Designing a minibinder against bacterial hydroxymethylbilane synthase

This site on bacterial hydroxymethylbilane synthase posed a mixed chemical problem. Nonpolar side chains and strand backbone lay beside a group of arginines, so a binder had to cover greasy surface, satisfy hydrogen-bonding groups and accommodate positive charge all at once. All structures and outcomes described here were computed, and none was measured in an experiment.

Target sequence: MPAGLAIAVCLQRQDARDVLVRRSEITSPKLIATGSPRRRTQGALAFPQAQWTELRGNVDTRLKKLANGDADASYLAASGLNRLGIKEWPGLSFEPVALTDMVPAAGQGAVALQSRSADIAQYIAAGCAATTYSVTVERLFLAKLGEGCHTAFACHHAAGRMHLFRADFGFRDFAFPVTDLAAASALADDILRQILPR

Starting binder, 75 residues: DDEEEKEELKKELKKLVKKLAKRLNDKKRKRIYEIVKKYEDKQIKHLVPFFKILLKTPNVKLTILDDEDDDDDIF

This is the structural model for those sequences.
Amino acid sequence: MPAGLAIAVCLQRQDARDVLVRRSEITSPKLIATGSPRRRTQGALAFPQAQWTELRGNVDTRLKKLANGDADASYLAASGLNRLGIKEWPGLSFEPVALTDMVPAAGQGAVALQSRSADIAQYIAAGCAATTYSVTVERLFLAKLGEGCHTAFACHHAAGRMHLFRADFGFRDFAFPVTDLAAASALADDILRQILPR
Amino acid sequence: DDEEEKEELKKELKKLVKKLAKRLNDKKRKRIYEIVKKYEDKQIKHLVPFFKILLKTPNVKLTILDDEDDDDDIF
């Protein structure tokens, strides 16, 4: 995030899941493409025998490369596919991945306005308060981890739950019903104290 | 009523998007239209003030957060 800019308001976030996109004939992908440590670390648990590579380009380019055989599968965000109106692609199948099997990145799929922190209060009524809160607390977890500690870290807040992942502590799921940011900060400290190494 | 209010908001959104589109290149314009198409049906009451802020307020950025598949800011 650029210096001096914070999340002011978000539209309602719909589907924050990742989607496993694979060539239709492949039942057990052996070569999976992603440049994302978050996706690779979690995906390796589902596909422990897979090798990992990268596909570069925008969504359309990656889908074309997959269909041409450059890899067996890749992960894409459901929100990006939905925004582009992509429901199918010849030779590929699309399988949304449950939050229990792949936790999204903080803020994944949200459309947001960012402004200077001093301006934020004047915008709160313009969007979805629930999504704005969820994204704010997800990014609060990143801020508390500090530089370099949030590589491959995943977190997603919805329906009063916080889903977390990092390779050292695995998948975690905590009650997170608070709606006040001071209370959210305290609860986040408590959760991180429970799951991070000493 | 709700139907009449929704139609008024759609008319206002169309005007806001037209003004915003004049300031954007083709790539950013396409991204704005994608957002309008996805959200106008169910979130029109949020979308109108959302774009009003974007159009009228300097130094506000529109971002698709942490979409590892598309890194570009819209503004």

In the starting model, the binder's second and third helices lay against the target, a binder strand paired with the target strand around A112, and an acidic tail reached toward the arginines. Each variant was built on the running best and compared with it. All mutations were in the binder.

1. K38V replaced a lysine in the second helix that packed against target R83. The result was a predicted gain, and this variant became the running best. Valine kept the R83 contact and added target Q14, while binder I35 and Y39 settled against target V111 and Q12, respectively. Removing a positive charge from beside an arginine probably relieved repulsion, and the compact replacement could still pack there.

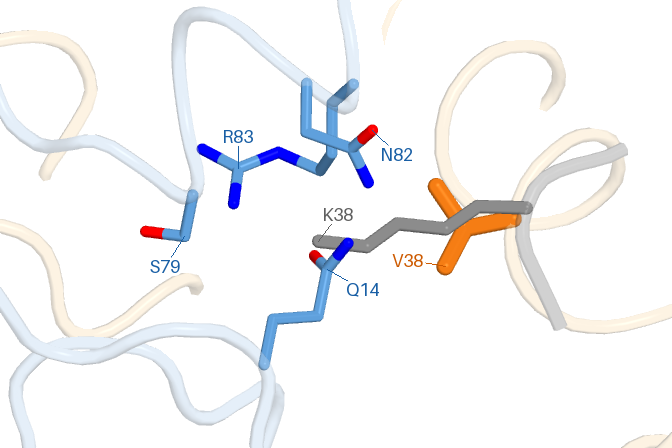
K38V with target Q14, S79, N82 and R83, showing the old side chain in gray, the new one in orange and the target residues in blue. Here and below, any dashes link polar atoms that lie close in one sampled model; some don't hold up in repeat predictions, and the text doesn't count them.

2. K37R changed the neighboring lysine, which had no steady contact with the target. The predicted effect was neutral, and the mutation was not kept. Arginine formed a hydrogen bond to the backbone of target R83, but a bond so near the solvent may have done little more than replace one to water.

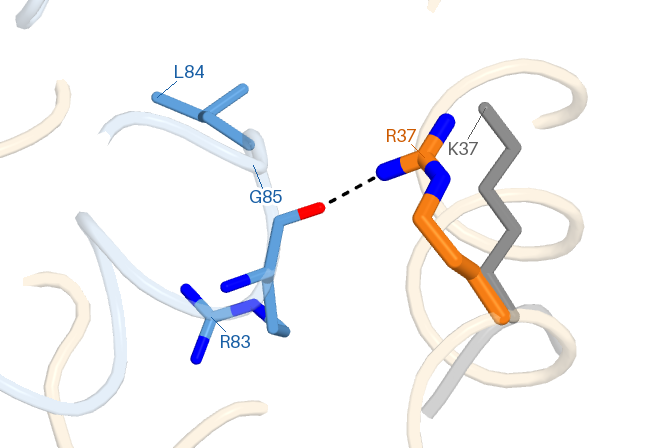
K37R with target R83, L84 and G85.

3. I35L and Y39I were made together in the second helix. I35 had packed on target V111, while Y39 had lain against target L11 and Q12 and hydrogen-bonded to the Q12 backbone. The pair produced a large predicted loss and was discarded. Leucine still reached V111 and added target R83, but isoleucine at 39 only grazed L11 and could not supply the hydrogen bond. Losing the tyrosine's reach and hydroxyl was the likelier cause, although neither mutation was tested alone.

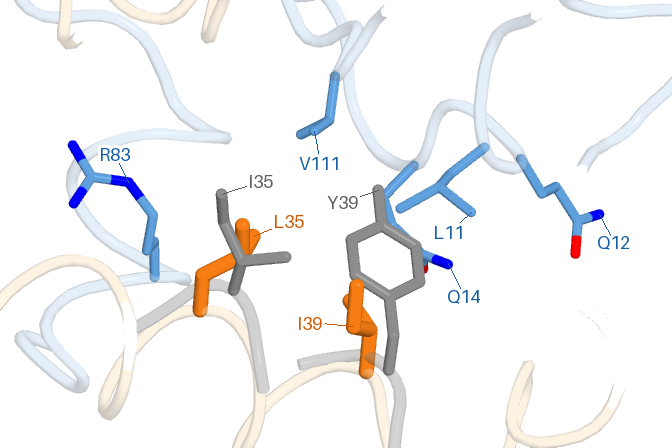
I35L and Y39I with target L11, Q12, Q14, R83 and V111.

4. L65F and D66G altered the end of the binder strand and the start of the tail. L65 had packed on target G107, A110 and A112. D66 had touched target A77, hydrogen-bonded to S79 and the G109 backbone, and formed a salt bridge with R83. Together the mutations were predicted to be helpful, and the running best now carried both along with K38V. Phenylalanine retained the leucine's packing and extended it to target I7 and R139. Glycine gave up the aspartate's interactions, while binder D67 gained salt bridges to target R39 and R62. The ring may have filled its space better, and glycine may have let the tail turn more easily, but their contributions could not be separated.

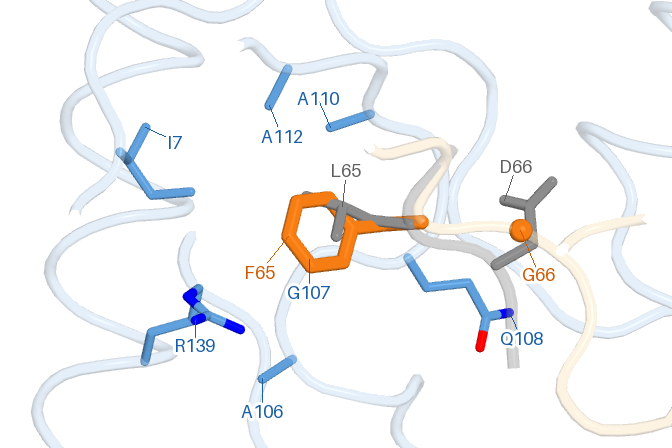
L65F and D66G with target I7, G107, A110, A112, R139 and nearby residues.

5. E40S removed a glutamate from the second helix that made no lasting target contact. It was predicted to be harmless but brought no gain, so the running best stood. Serine made no steady contact either, as suited a position outside the interface.

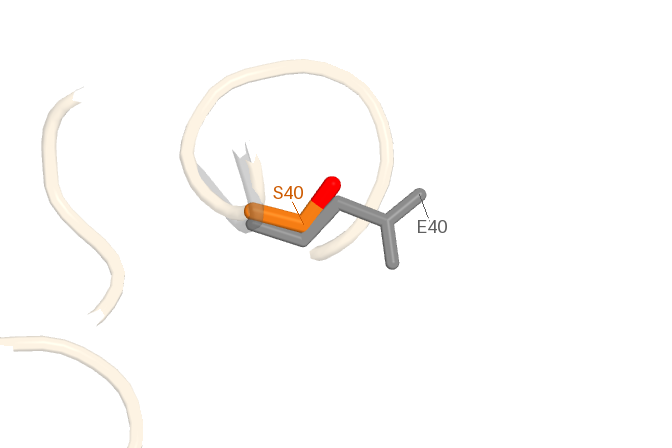
E40S, with no target residue close enough to be drawn.

6. T63F replaced a strand threonine that paired through its backbone with target A112 and hydrogen-bonded to target Q114. The prediction was essentially unchanged, and threonine stayed. Phenylalanine lost the Q114 bond but preserved the backbone pairing, which suggested that the main chain mattered more here than the side chain.

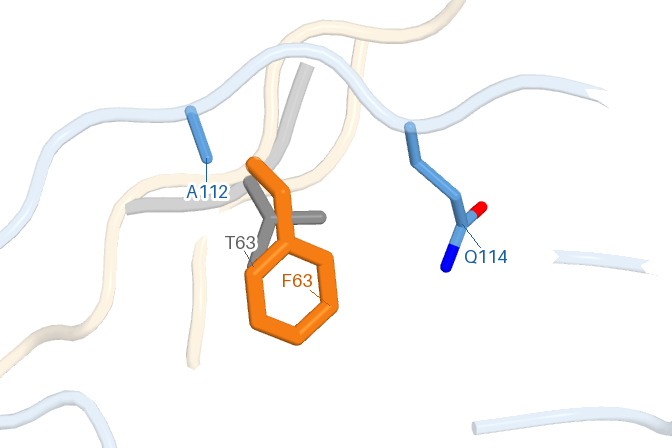
T63F with target A112 and Q114.

7. H46L changed a histidine in the third helix that packed on target A126 and G127 and hydrogen-bonded to the G127 backbone. This mutation was expected to hurt and was dropped. Leucine kept only the packing on G127. An exposed loop backbone offers polar groups that histidine can engage and leucine cannot, which probably contributed to the loss.

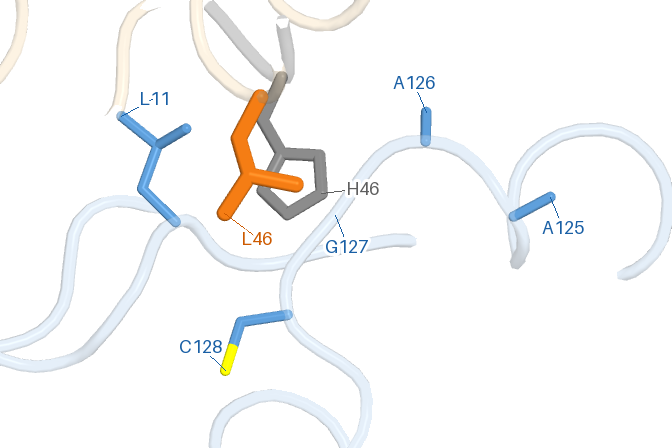
H46L with target L11 and the loop from A125 to C128.

8. V38Y put a tyrosine in place of the valine lying against target Q14 and R83. The predicted effect was negative, so valine remained. Tyrosine kept those contacts and added target N82, but elsewhere binder E34 left target R83, I35 left target V111, and Y39 lost its hydrogen bond to the target Q12 backbone. Other contacts formed, yet the bulky ring may have shifted the helix into a poorer fit. With valine favored over both lysine and tyrosine, the position seemed to suit a small, uncharged residue.

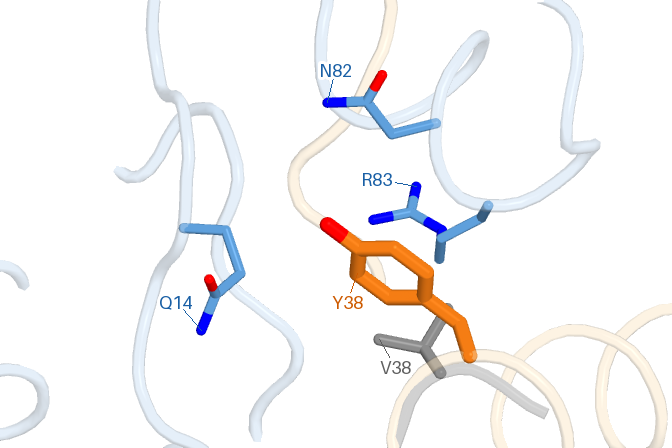
V38Y with target Q14, N82 and R83.

9. T63F returned, this time with D67I. T63 had bonded to target A112 and Q114, while D67 in the tail had formed salt bridges with target R39 and R62, packed on L76 and A77, and hydrogen-bonded to the A77 backbone. Neither gain nor loss was predicted, and the pair was not adopted. The backbone pairing at 63 survived again, whereas isoleucine at 67 merely brushed target R83. Since T63F alone had been neutral, the aspartate appeared dispensable despite its contacts, perhaps because salt bridges from a flexible tail barely repay the cost of ordering it.

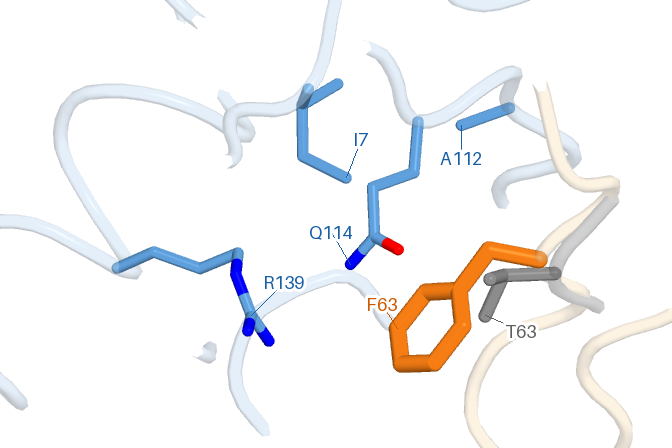
T63F with target I7, A112, Q114 and R139.

10. D71H changed a tail aspartate that only skimmed target R56 and G57. No appreciable effect was predicted, and the running best was retained. Histidine made only a faint contact with R56, so there had apparently been little to win or lose.

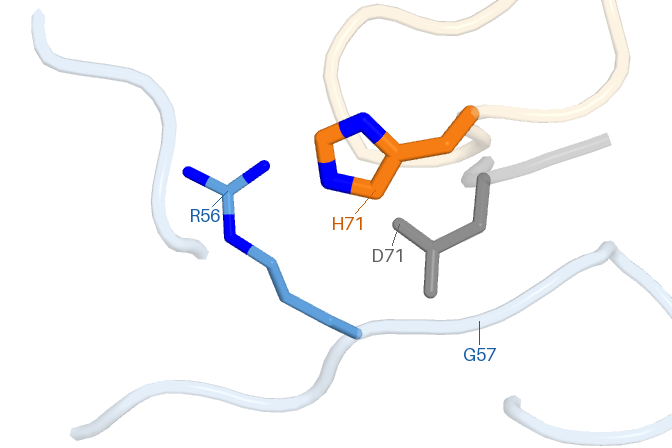
D71H with target R56 and G57.

11. T63R and F65K placed positive charges on the binder strand. T63 had bonded to target A112 and Q114, and F65 had packed on target I7, G107, A110, A112 and R139. The combination gave a predicted loss and was set aside. Arginine preserved the threonine's bonds. Lysine, however, packed only on target G107 and Q108 and lost the backbone hydrogen bond to A110. Putting a charge in a largely nonpolar space near R139 was the more plausible cause, though the arginine was never tested alone.

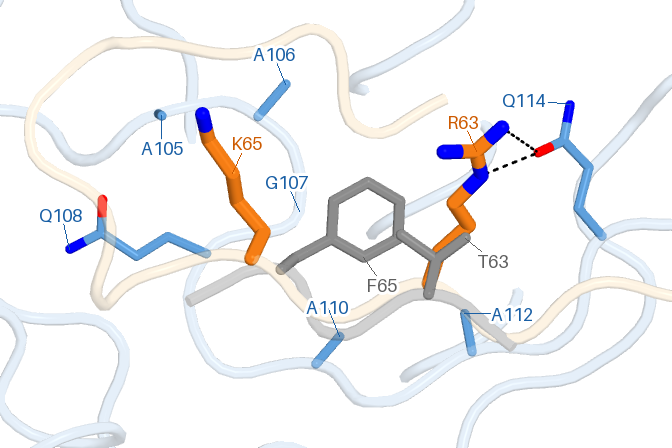
T63R and F65K with target A105 to Q108, A110, A112 and Q114.

12. L47F enlarged a third-helix leucine that lightly touched target L11, while V60A shortened a loop valine that packed on target L113. A large loss was predicted, and neither mutation was kept. Phenylalanine packed on L11, but alanine no longer reached L113, and binder L62 lost that contact too. Thinner nonpolar cover over L113 could explain the result, as could crowding by the new ring, which coincided with binder Y39 losing its packing on target Q12.

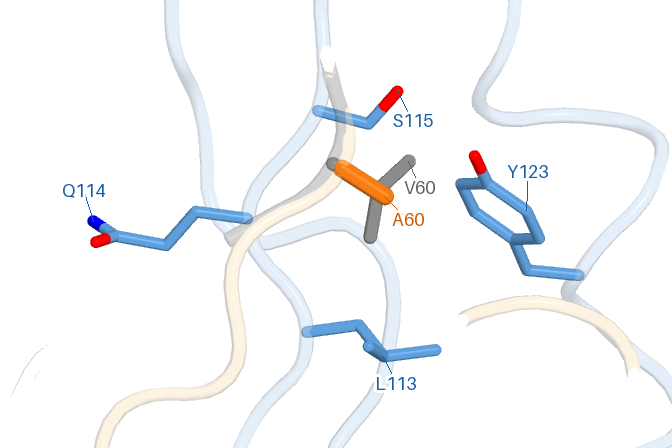
V60A with target L113, Q114, S115 and Y123.

13. F50M and E68D changed the third helix and the tail. F50 had covered target V9, L11, V111, A112 and L113, while E68 had hydrogen-bonded to target S36 and formed a salt bridge with target R38. The pair was predicted to be harmful and was not carried forward. Methionine kept most of the packing but lost V111, and aspartate switched to salt bridges with target R39 and R62. A flexible chain may have covered the nonpolar patch less well than a broad ring, although the rearranged tail could have shared the blame.

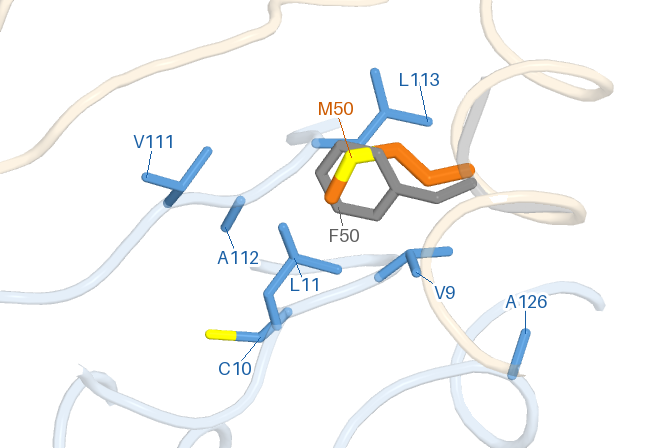
F50M with target V9, C10, L11, V111, A112, L113 and A126.

14. D69S replaced a tail aspartate that hydrogen-bonded to target T34 and the backbone of G35 and S36, packed on target R62, and formed a salt bridge with target R39. The predicted effect was negligible, leaving the running best in place. Serine scarcely touched S36, but binder D67 moved over to target S36 and R38. The tail's acidic residues seemed able to compensate for one another.

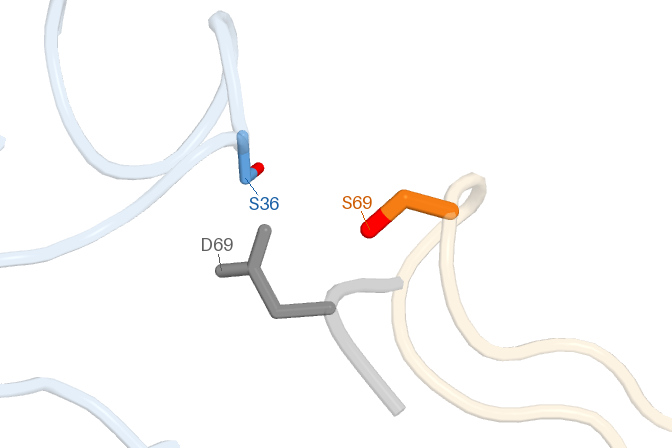
D69S with target S36, the old binder being laid onto the new pose.

15. I64Y and D71Y introduced tyrosines in the strand and the tail. I64 had been in slight contact with target R83 and A110, and D71 with target R56 and G57. This variant was expected to hurt and was not retained. Y64 packed on target R83 and V111, Y71 found no steady partner, and binder E34, Y39 and H46 each lost some packing. Because position 71 had tolerated histidine, crowding at 64 was a reasonable suspect, but the contacts did not settle the cause.

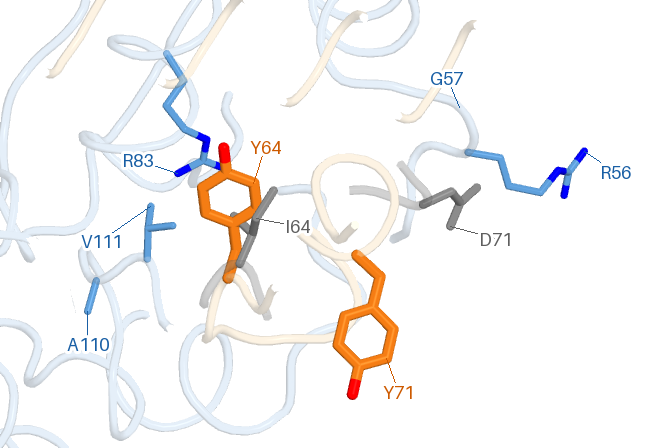
I64Y and D71Y with target R56, G57, R83, A110 and V111.

The best design overall was variant 4, carrying K38V, L65F and D66G. It represented a large predicted gain over the start, and its interface was modelled with confidence.

Final binder: DDEEEKEELKKELKKLVKKLAKRLNDKKRKRIYEIVKVYEDKQIKHLVPFFKILLKTPNVKLTIFGDEDDDDDIF

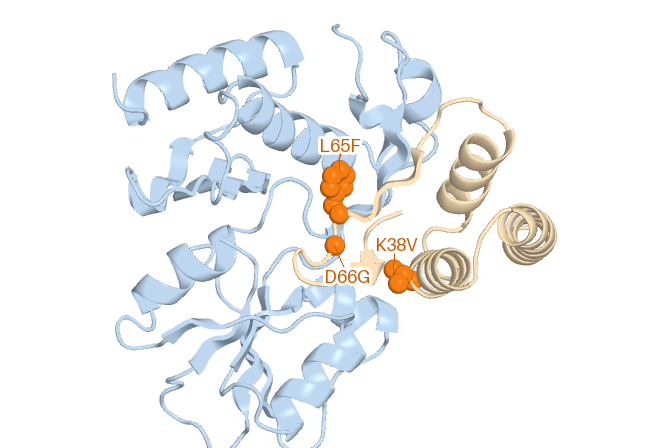
The final complex, with the target in pale blue, the binder in pale orange and the side chains that differ from the start as orange spheres.

For this target, the predictions favored a nonpolar center held beside a paired strand. Binder F50 covered the patch around target L11, V111 and L113, with I53, L54, V60 and L62 also gathered on L113. The binder backbone at 61, 63 and 65 paired with the target, and F65 reached toward target I7 and R139. At the edges, the preferred residues were a small, uncharged one at 38, a tyrosine at 39 to meet target Q12, and a histidine at 46 to bond with the target G127 backbone. Glycine at 66 was favored in company with F65. The acidic tail complemented the target's arginines, but it tolerated individual replacements at 67, 69 and 71.

The predictions argued against lysine or a bulky ring at 38 and against leucine at 46. On the less certain evidence of paired mutations, they also disfavored a charge at 65, the loss of the ring at 39 or 50, a shorter side chain at 60, and added bulk at 47 or 64.